# Recognition of an ArsR family regulator by a nanobody

The target is an ArsR family transcriptional regulator from Clostridiales bacterium.

Target sequence: MPSDLDVMSARLFKAFAHPVRVALLEALRSGPKCVCELVPLLDVEQPSASNHLSMLRSEGLIVGHKEGRRVIYRLTDDTVPRLLDAAHAFLEKRWQTEASIWRRDQRARTESRTPESDR

Starting nanobody, numbered sequentially along its chain: EVQLQASGGGFVQPGGSLRLSCAASGSNISKNGVGWFRQAPGKEREFVSAIVGFIRILSYYADSVKGRFTISRDNSKNTVYLQMNSLRAEDTATYYCAPALAPFNPDEYDYWGQGTQVTVSS

Backbone model:
């Protein structure tokens, strides 16, 4: 049986599981922003951006503070960018690993294709 | 269909420099990452460098080239560059550019073009 921590961890990862939400978190690394600043950076529709911000806020990855007629969002704390950095470190290793596996696969396909190349 | 064209190879002495270009057509490289890969005769193709990201631009390098190679992107020319400095004999290879995610999607990317030859020899 998965533990309570496994359930909470899965919810956290689910909050990251959308390219727009990852991009919103990346945009907030440089400091607090309103949706008016985030929408042009991401080239997405404002209702879509607002929905994703709501999802990130509900899982505690960002916080919002009302300033006048707008909400200013920021990353909750430095653990959020550390999670993004860990993901990037993992991808960096995968590039080296997948390139090696891909190289073996590509070599086999190239040897097979050379005598049968009709493209 | 997306096409990436590598160019800028040549012959150079050890310690020399070259700049490779990867020109894209059919897609916008500002949102689509580009990677450089190389293959020497008799060896497997290996990762060299990648530039990815839109909001926060990130550059990655194989350990063997860190500190000597620099990847950059010029969105106005839809081109990625690989500046190669302090070249060594072991850098001799055919260099290819491809989508940065190509190694993760081998079934979706099955052609690499001709590449560009870099030869480092005294």
């Amino acid at each position: 049986m998965p533990s309570d921590l496994d359930v909470m961890s899965a919810r956290l990862f689910k909050a990251f599981a959308h390219p727009v939400r990852v991009a919103l978190l990346e945009a907030l690394r440089s400091g607090p922003k309103c949706v008016c600043e985030l929408v042009p950076l991401l080239d997405v529709e404002q209702p879509s951006a607002s929905n994703h911000l709501s999802m990130l806020r509900s899982e505690g990855l960002i916080v919002g503070h009302k300033e006048g007629r707008r909400v200013i969002y920021r990353l909750t704390d430095d653990t959020v960018p550390r999670l993004l950095d860990a993901a990037h470190a993992f991808l960096e290793k995968r590039w080296q690993t997948e390139a090696s596996i891909w190289r073996r696969d590509q070599r086999a396909r190239t040897e097979s294709r050379t005598p049968e190349s009709d493209r | 269909e997306v096409q990436l064209q590598a160019s800028g190879g040549g012959f150079v002495q050890p310690g020399g420099s070259l700049r490779l270009s990867c020109a894209a057509s059919g897609s916008n490289i500002s949102k689509n990452g580009v990677g450089w890969f190389r293959q020497a005769p008799g060896k497997e193709r290996e990762f060299v460098s990648a530039i990815v990201g839109f909001i926060r631009i990130l550059s990655y390098y194989a350990d063997s080239v860190k500190g000597r190679f620099t990847i950059s992107r010029d969105n106005s020319k839809n081109t990625v560059y690989l500046q190669m400095n302090s070249l060594r004999a072991e850098d001799t290879a055919t260099y290819y550019c491809a989508p940065a995610l190509a190694p993760f999607n081998p079934d979706e990317y099955d052609y690499w073009g001709q590449g560009t030859q870099v030869t480092v020899s005294s």

All structures and binding outcomes here are computed predictions, untested by experiment.

## Trial 1: A100I/Y109L

The predicted result of A100I/Y109L, both in the binder's CDR3, is a setback. Binder Ala100 originally rests against target Trp95 and hydrogen-bonds to it through the backbone, while binder Tyr109 only grazes target Trp102. The variant cannot be placed reliably on the target. Branched isoleucine may crowd Trp95, but the two effects cannot be separated. The starting design is retained.

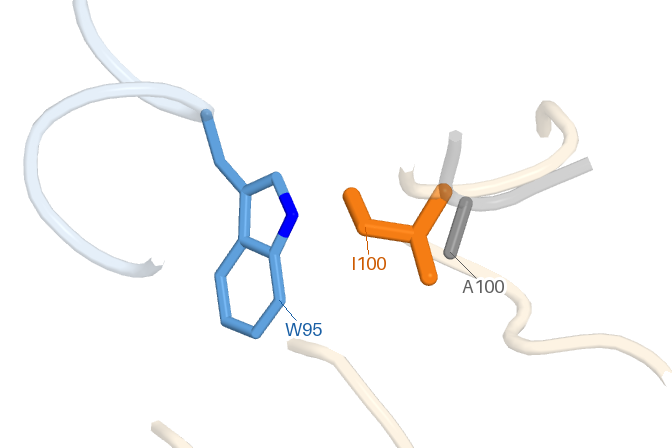
A100I beside target Trp95, with the old side chain in gray, the new one in orange and the target in blue. In every panel, a dashed line is a polar contact in that particular model; the text follows the consensus of the predictions, so the two can differ.

## Trial 2: L58Q

The L58Q variant shows poorer predicted binding. Binder Leu58, in CDR2, lies against target His88, whereas the glutamine variant has no dependable pose. A flexible, polar amide probably covers the histidine ring less well than a hydrocarbon side chain does. Leucine stays.

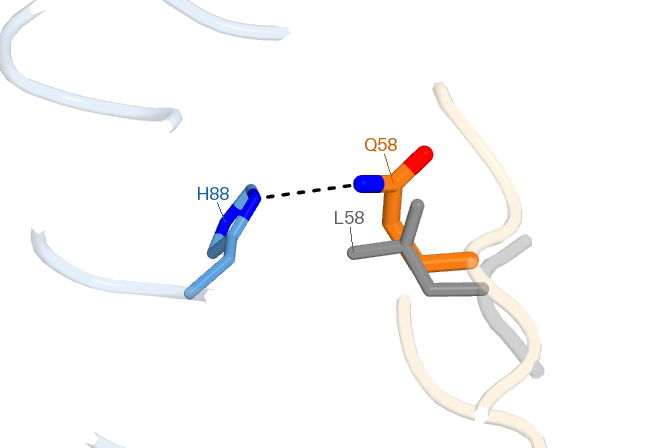
L58Q with target His88.

## Trial 3: A50I

The computed binding call for A50I is essentially no change. Both alanine and isoleucine at this CDR2 position contact target Trp95. There appears to be room for the larger side chain, but it reaches no new partner and is not adopted.

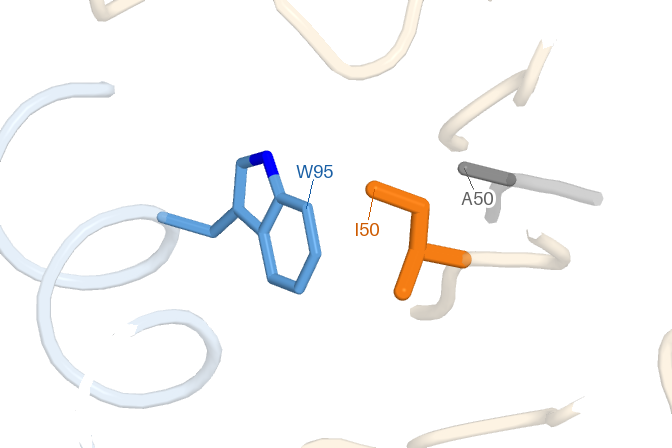
A50I with target Trp95.

## Trial 4: A102S

A102S, when placed in the starting design, leaves predicted binding about where it was. Binder Ala102, in CDR3, just brushes target Trp102, and serine makes no lasting contact, so its hydroxyl seems to find no use. A salt bridge appears elsewhere, between binder Glu44 and target Arg107, without evident benefit. Alanine is kept.

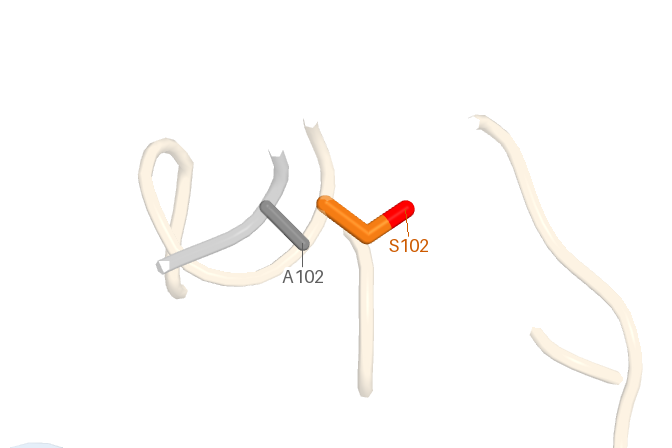
A102S, with no target residue near enough to be drawn.

## Trial 5: L58Y

For the L58Y variant, the predicted affinity improves. Binder Tyr58 preserves leucine's contact with target His88, adds packing against target Glu26, and hydrogen-bonds to target Glu26 and Arg29. Tyrosine seems to succeed where glutamine does not because it combines a broad, rigid packing surface with a hydroxyl that can both donate and accept hydrogen bonds. This variant becomes the best design so far.

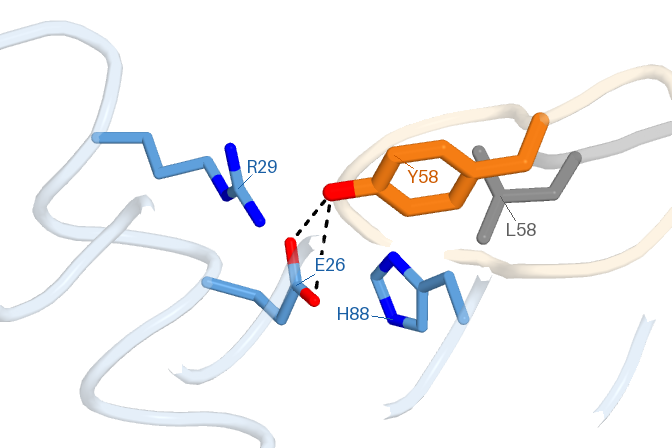
L58Y with target Glu26, Arg29 and His88.

## Trial 6: Y109S

In the model, Y109S amounts to a large setback. Binder Tyr109 has only a glancing contact with target Trp102, yet the serine variant yields no reliable complex. The contacts do not explain so great a loss. The ring may support the shape of CDR3, which would also fit the setback in trial 1, where leucine takes its place. Tyrosine is retained.

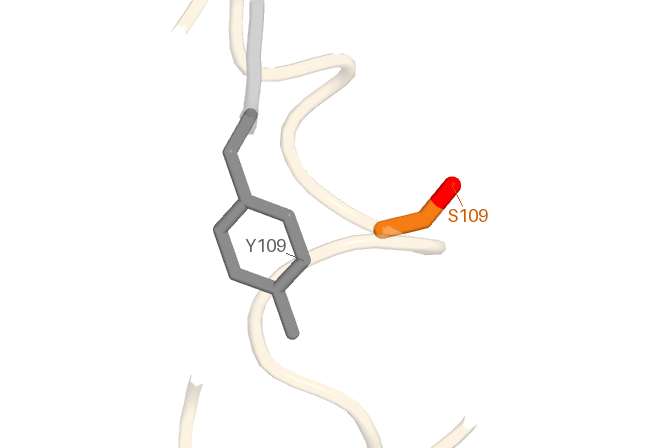
Y109S laid onto the earlier design's pose, with no target residue close enough to be drawn.

## Trial 7: Y58R

The Y58R variant shows much poorer predicted binding. It gives up the ring and hydroxyl that engage target Glu26, Arg29 and His88, and its position on the target becomes uncertain. Arginine could in principle pair with Glu26, but it may be repelled by Arg29 and probably packs less well than a ring. Binder Tyr58 stays.

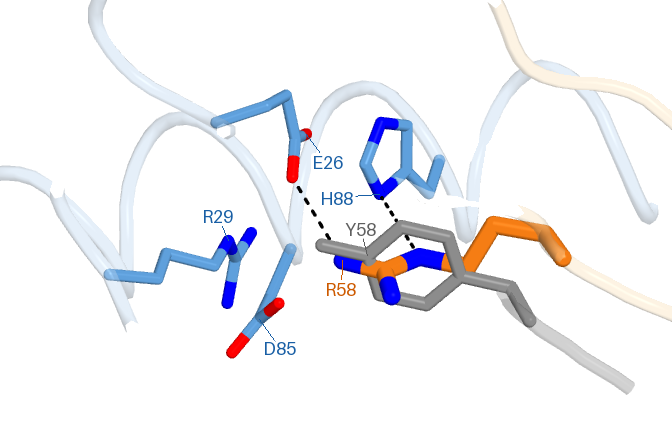
Y58R with target Glu26, Arg29, Asp85 and His88.

## Trial 8: R56Y/P103F

The computed binding call for R56Y/P103F is a large loss. In CDR2, binder Arg56 forms a salt bridge with target Glu26 while lying against the like-charged target Arg29. In CDR3, binder Pro103 nestles among target Glu98, Ala99 and Trp102. With aromatic rings at both positions, no convincing pose emerges. Loss of the salt bridge, crowding around position 103, or both could be responsible, and the pair is discarded.

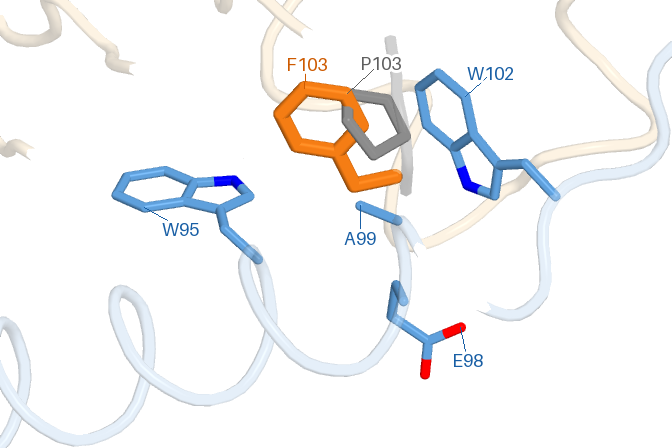
P103F with target Trp95, Glu98, Ala99 and Trp102.

## Trial 9: P103M

P103M, when placed in the best design so far, shifts predicted binding very unfavorably. Proline's fit against target Glu98, Ala99 and Trp102 gives way to an ill-defined complex. Proline is compact and restricts the backbone, so the longer, flexible methionine may both loosen CDR3 and fit poorly against the target helix. Proline is kept.

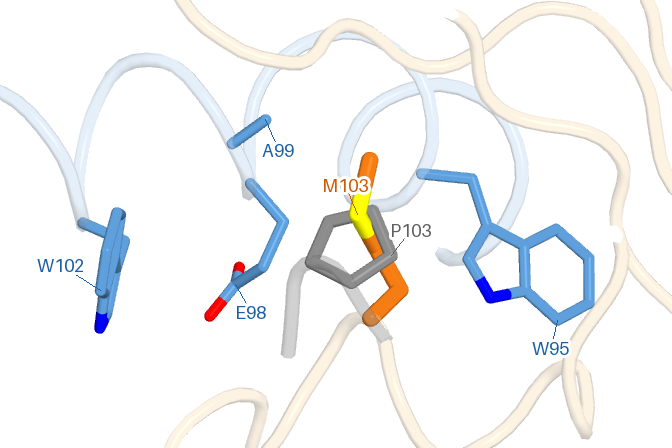
P103M with target Trp95, Glu98, Ala99 and Trp102.

## Trial 10: R56E/Y58R

For the R56E/Y58R variant, the predicted affinity declines steeply. Target Glu26 loses both its salt-bridge partner, binder Arg56, and its hydrogen-bond partner, binder Tyr58, and no trustworthy arrangement takes their place. The new glutamate may repel Glu26, but Y58R alone already causes a large loss, so the effect of the charge reversal is unknown. Neither replacement is carried forward.

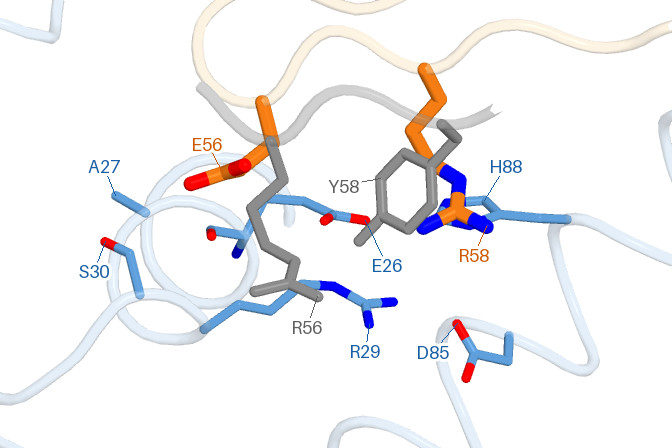
R56E/Y58R with target Glu26, Ala27, Arg29, Ser30, Asp85 and His88.

## Trial 11: P103I/F104D

The prediction for P103I/F104D is a large setback. Binder Pro103 meets target Glu98, Ala99 and Trp102, while binder Phe104 covers target Arg94, Trp95 and Glu98. The variant has no well-defined binding mode. Isoleucine removes proline's backbone constraint, and aspartate trades an aromatic surface for a negative charge near Glu98. Either could be harmful, and both are dropped.

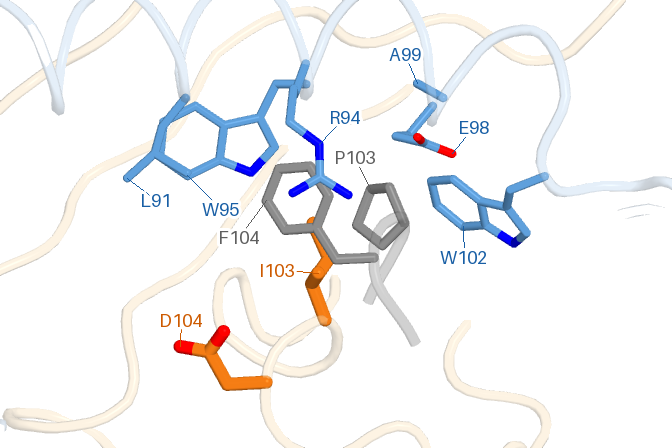
P103I/F104D laid onto the earlier design's pose, with target Leu91, Arg94, Trp95, Glu98, Ala99 and Trp102.

## Trial 12: I55Y/A100V

The I55Y/A100V variant shows far weaker modeled binding. Binder Ile55, in CDR2, occupies a nonpolar patch formed by target Ala27 and Leu41, and binder Ala100 makes its backbone hydrogen bond to target Trp95. Enlarging both leaves the pose unresolved. Tyrosine may be too large for the patch, or valine may disturb the hydrogen bond, as isoleucine might in trial 1. The pair is set aside.

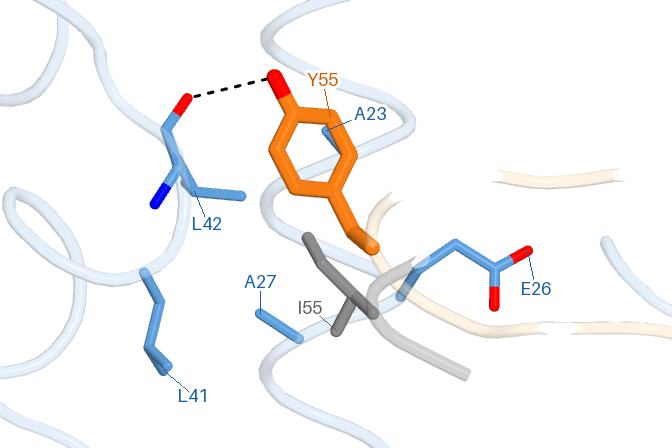
I55Y with target Ala23, Glu26, Ala27, Leu41 and Leu42.

## Trial 13: P103Y

The computed binding call for P103Y is a large loss. Without the proline that sits against target Glu98, Ala99 and Trp102, the binder again finds no secure placement. Methionine and tyrosine each do badly as single replacements despite their different chemistry, which suggests that proline's small size or backbone geometry is what matters. Binder Pro103 remains.

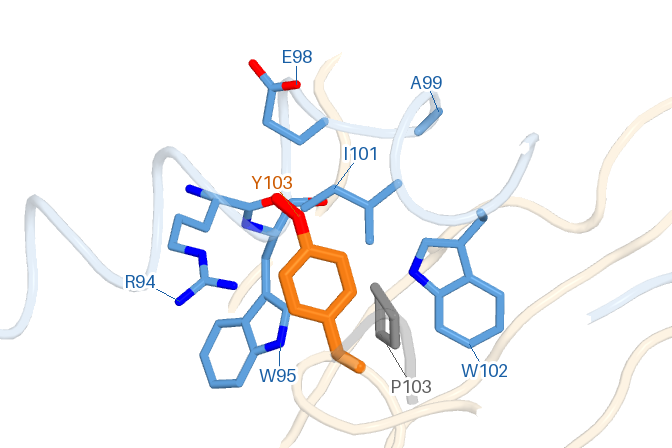
P103Y with target Arg94, Trp95, Glu98, Ala99, Ile101 and Trp102.

## Trial 14: L101W

L101W, when placed in the best design so far, shifts predicted binding very favorably. Binder Leu101, in CDR3, scarcely reaches target Trp95, whereas tryptophan packs against both Trp95 and target Leu91. Its broad indole ring probably buries nonpolar surface that leucine leaves uncovered. The salt bridge from binder Lys66 to target Glu92 disappears, apparently an affordable cost. L101W is carried forward with L58Y.

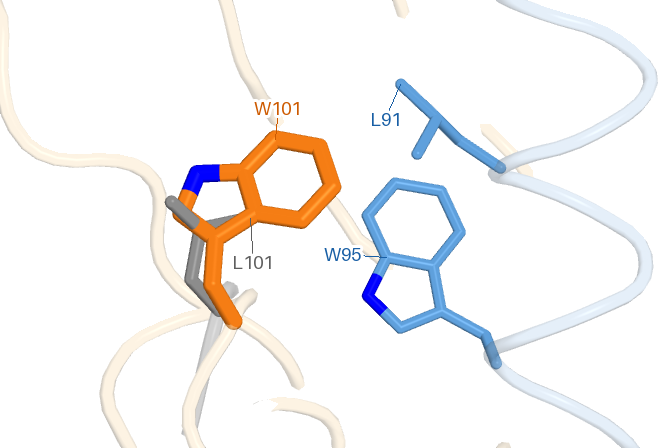
L101W with target Leu91 and Trp95.

## Trial 15: A50I

For A50I, now made in the presence of binder Tyr58 and Trp101, the predicted affinity holds roughly steady. As in trial 3, either side chain touches target Trp95. Extra bulk here seems tolerated but unrewarded in both backgrounds, and alanine stays.

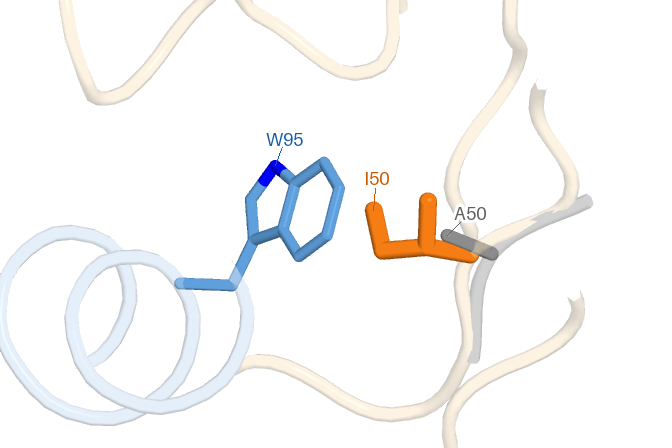
A50I beside target Trp95.

## Trial 16: R56N/D107L

The predicted result of R56N/D107L is an improvement. Binder Asn56 exchanges arginine's salt bridge for hydrogen bonds to the backbone and side chain of target Glu26, and it places no positive charge beside target Arg29. In CDR3, binder Asp107 has no persistent target contact, whereas leucine leans on target Arg109, plausibly along the hydrocarbon part of that side chain. Relief of repulsion and added packing may both help, but neither replacement is tested alone. Both enter the best design so far.

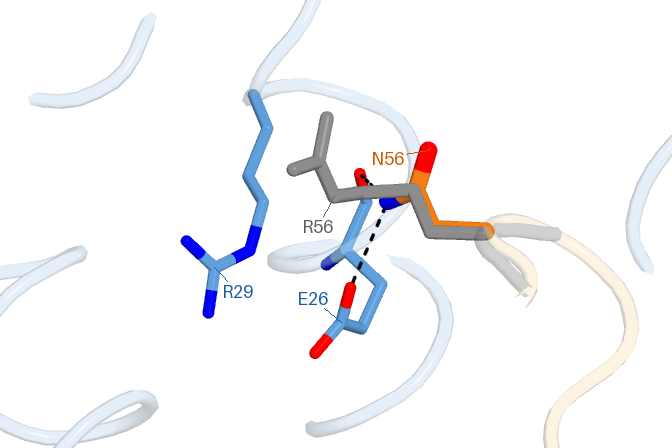
R56N with target Glu26 and Arg29.

## Trial 17: V52I/F104S

The V52I/F104S variant shows much poorer predicted binding. Binder Val52, in CDR2, touches target Trp95, and binder Phe104 now lies against target Leu91, Arg94 and Trp95. The variant cannot be positioned with confidence. Serine probably leaves this surface uncovered, although crowding by isoleucine may also contribute. Neither replacement is kept.

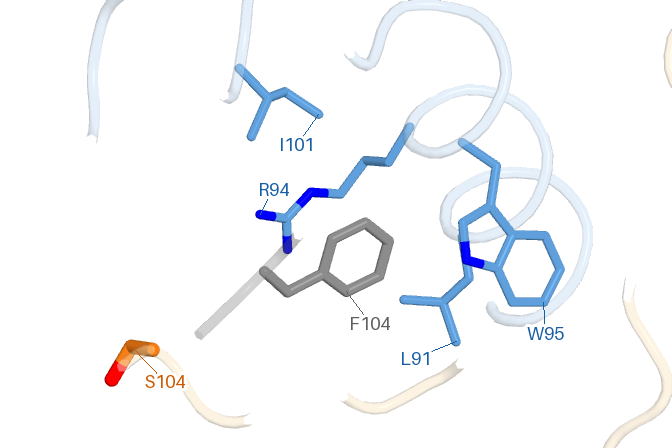
F104S laid onto the earlier design's pose, with target Leu91, Arg94, Trp95 and Ile101.

## Trial 18: F104E

For the F104E variant, the predicted affinity declines. Phenylalanine's contacts with target Leu91, Arg94 and Trp95 vanish, and glutamate finds no steady partner, not even Arg94. The pose shifts: binder Ala100 and Tyr111 gain packing against target Trp95 and Trp102, respectively, while binder Pro103 leaves target Glu98. The site appears to need a broad nonpolar surface, consistent with the losses in the pairs containing aspartate or serine here. Phenylalanine is retained.

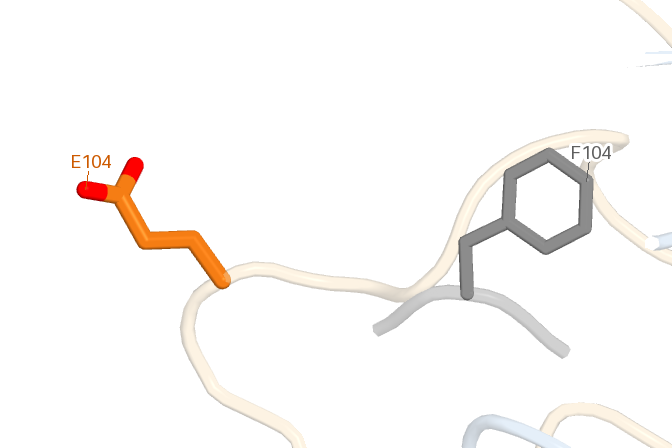
F104E with the old binder laid onto the new pose and no target residue close enough to be drawn.

## The final design

The best design overall is that of trial 16, R56N/L58Y/L101W/D107L. It has a confidently modeled interface and is predicted to bind far better than the starting nanobody.

Final sequence: EVQLQASGGGFVQPGGSLRLSCAASGSNISKNGVGWFRQAPGKEREFVSAIVGFINIYSYYADSVKGRFTISRDNSKNTVYLQMNSLRAEDTATYYCAPAWAPFNPLEYDYWGQGTQVTVSS

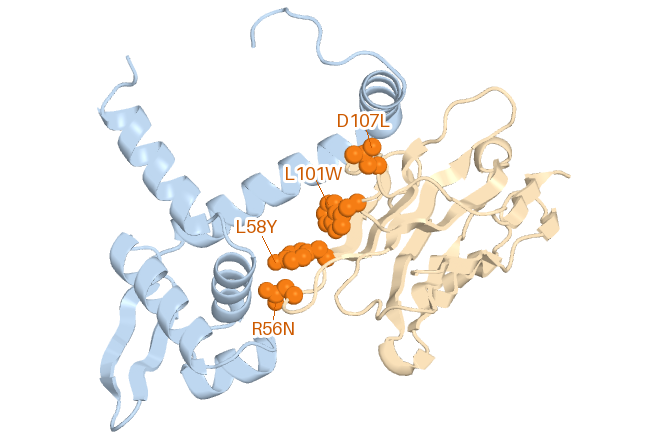
The whole final complex, with the target in pale blue, the binder in pale orange and the side chains that differ from the start as orange spheres.

## What this target wants from a binder

The predictions favor a nonpolar, largely aromatic enclosure around target Trp95. Binder Phe47, Ala50, Val52 and Tyr60 line it, Ala100 supplies a backbone hydrogen bond, and Trp101 and Phe104 extend the cover to target Leu91. Farther along the target helix, binder Pro103 meets target Glu98 and Trp102, and target Arg109 receives packing from binder Leu107 and a salt bridge from binder Asp110.

Beside the oppositely charged target Glu26 and Arg29, the predictions favor neutral hydrogen-bonding groups: tyrosine at binder position 58, where the ring also covers target His88, and asparagine at 56, although the latter is supported only together with Leu107. Binder Ile55 covers the adjoining nonpolar patch.

The models argue against glutamine or arginine at binder position 58, larger side chains in place of Pro103, acidic or small polar ones in place of Phe104, and removal of the Tyr109 ring, despite its slight contact with the target. Added bulk brings no evident gain at position 50 and is suspect at 52, 55 and 100, where the evidence comes only from paired replacements.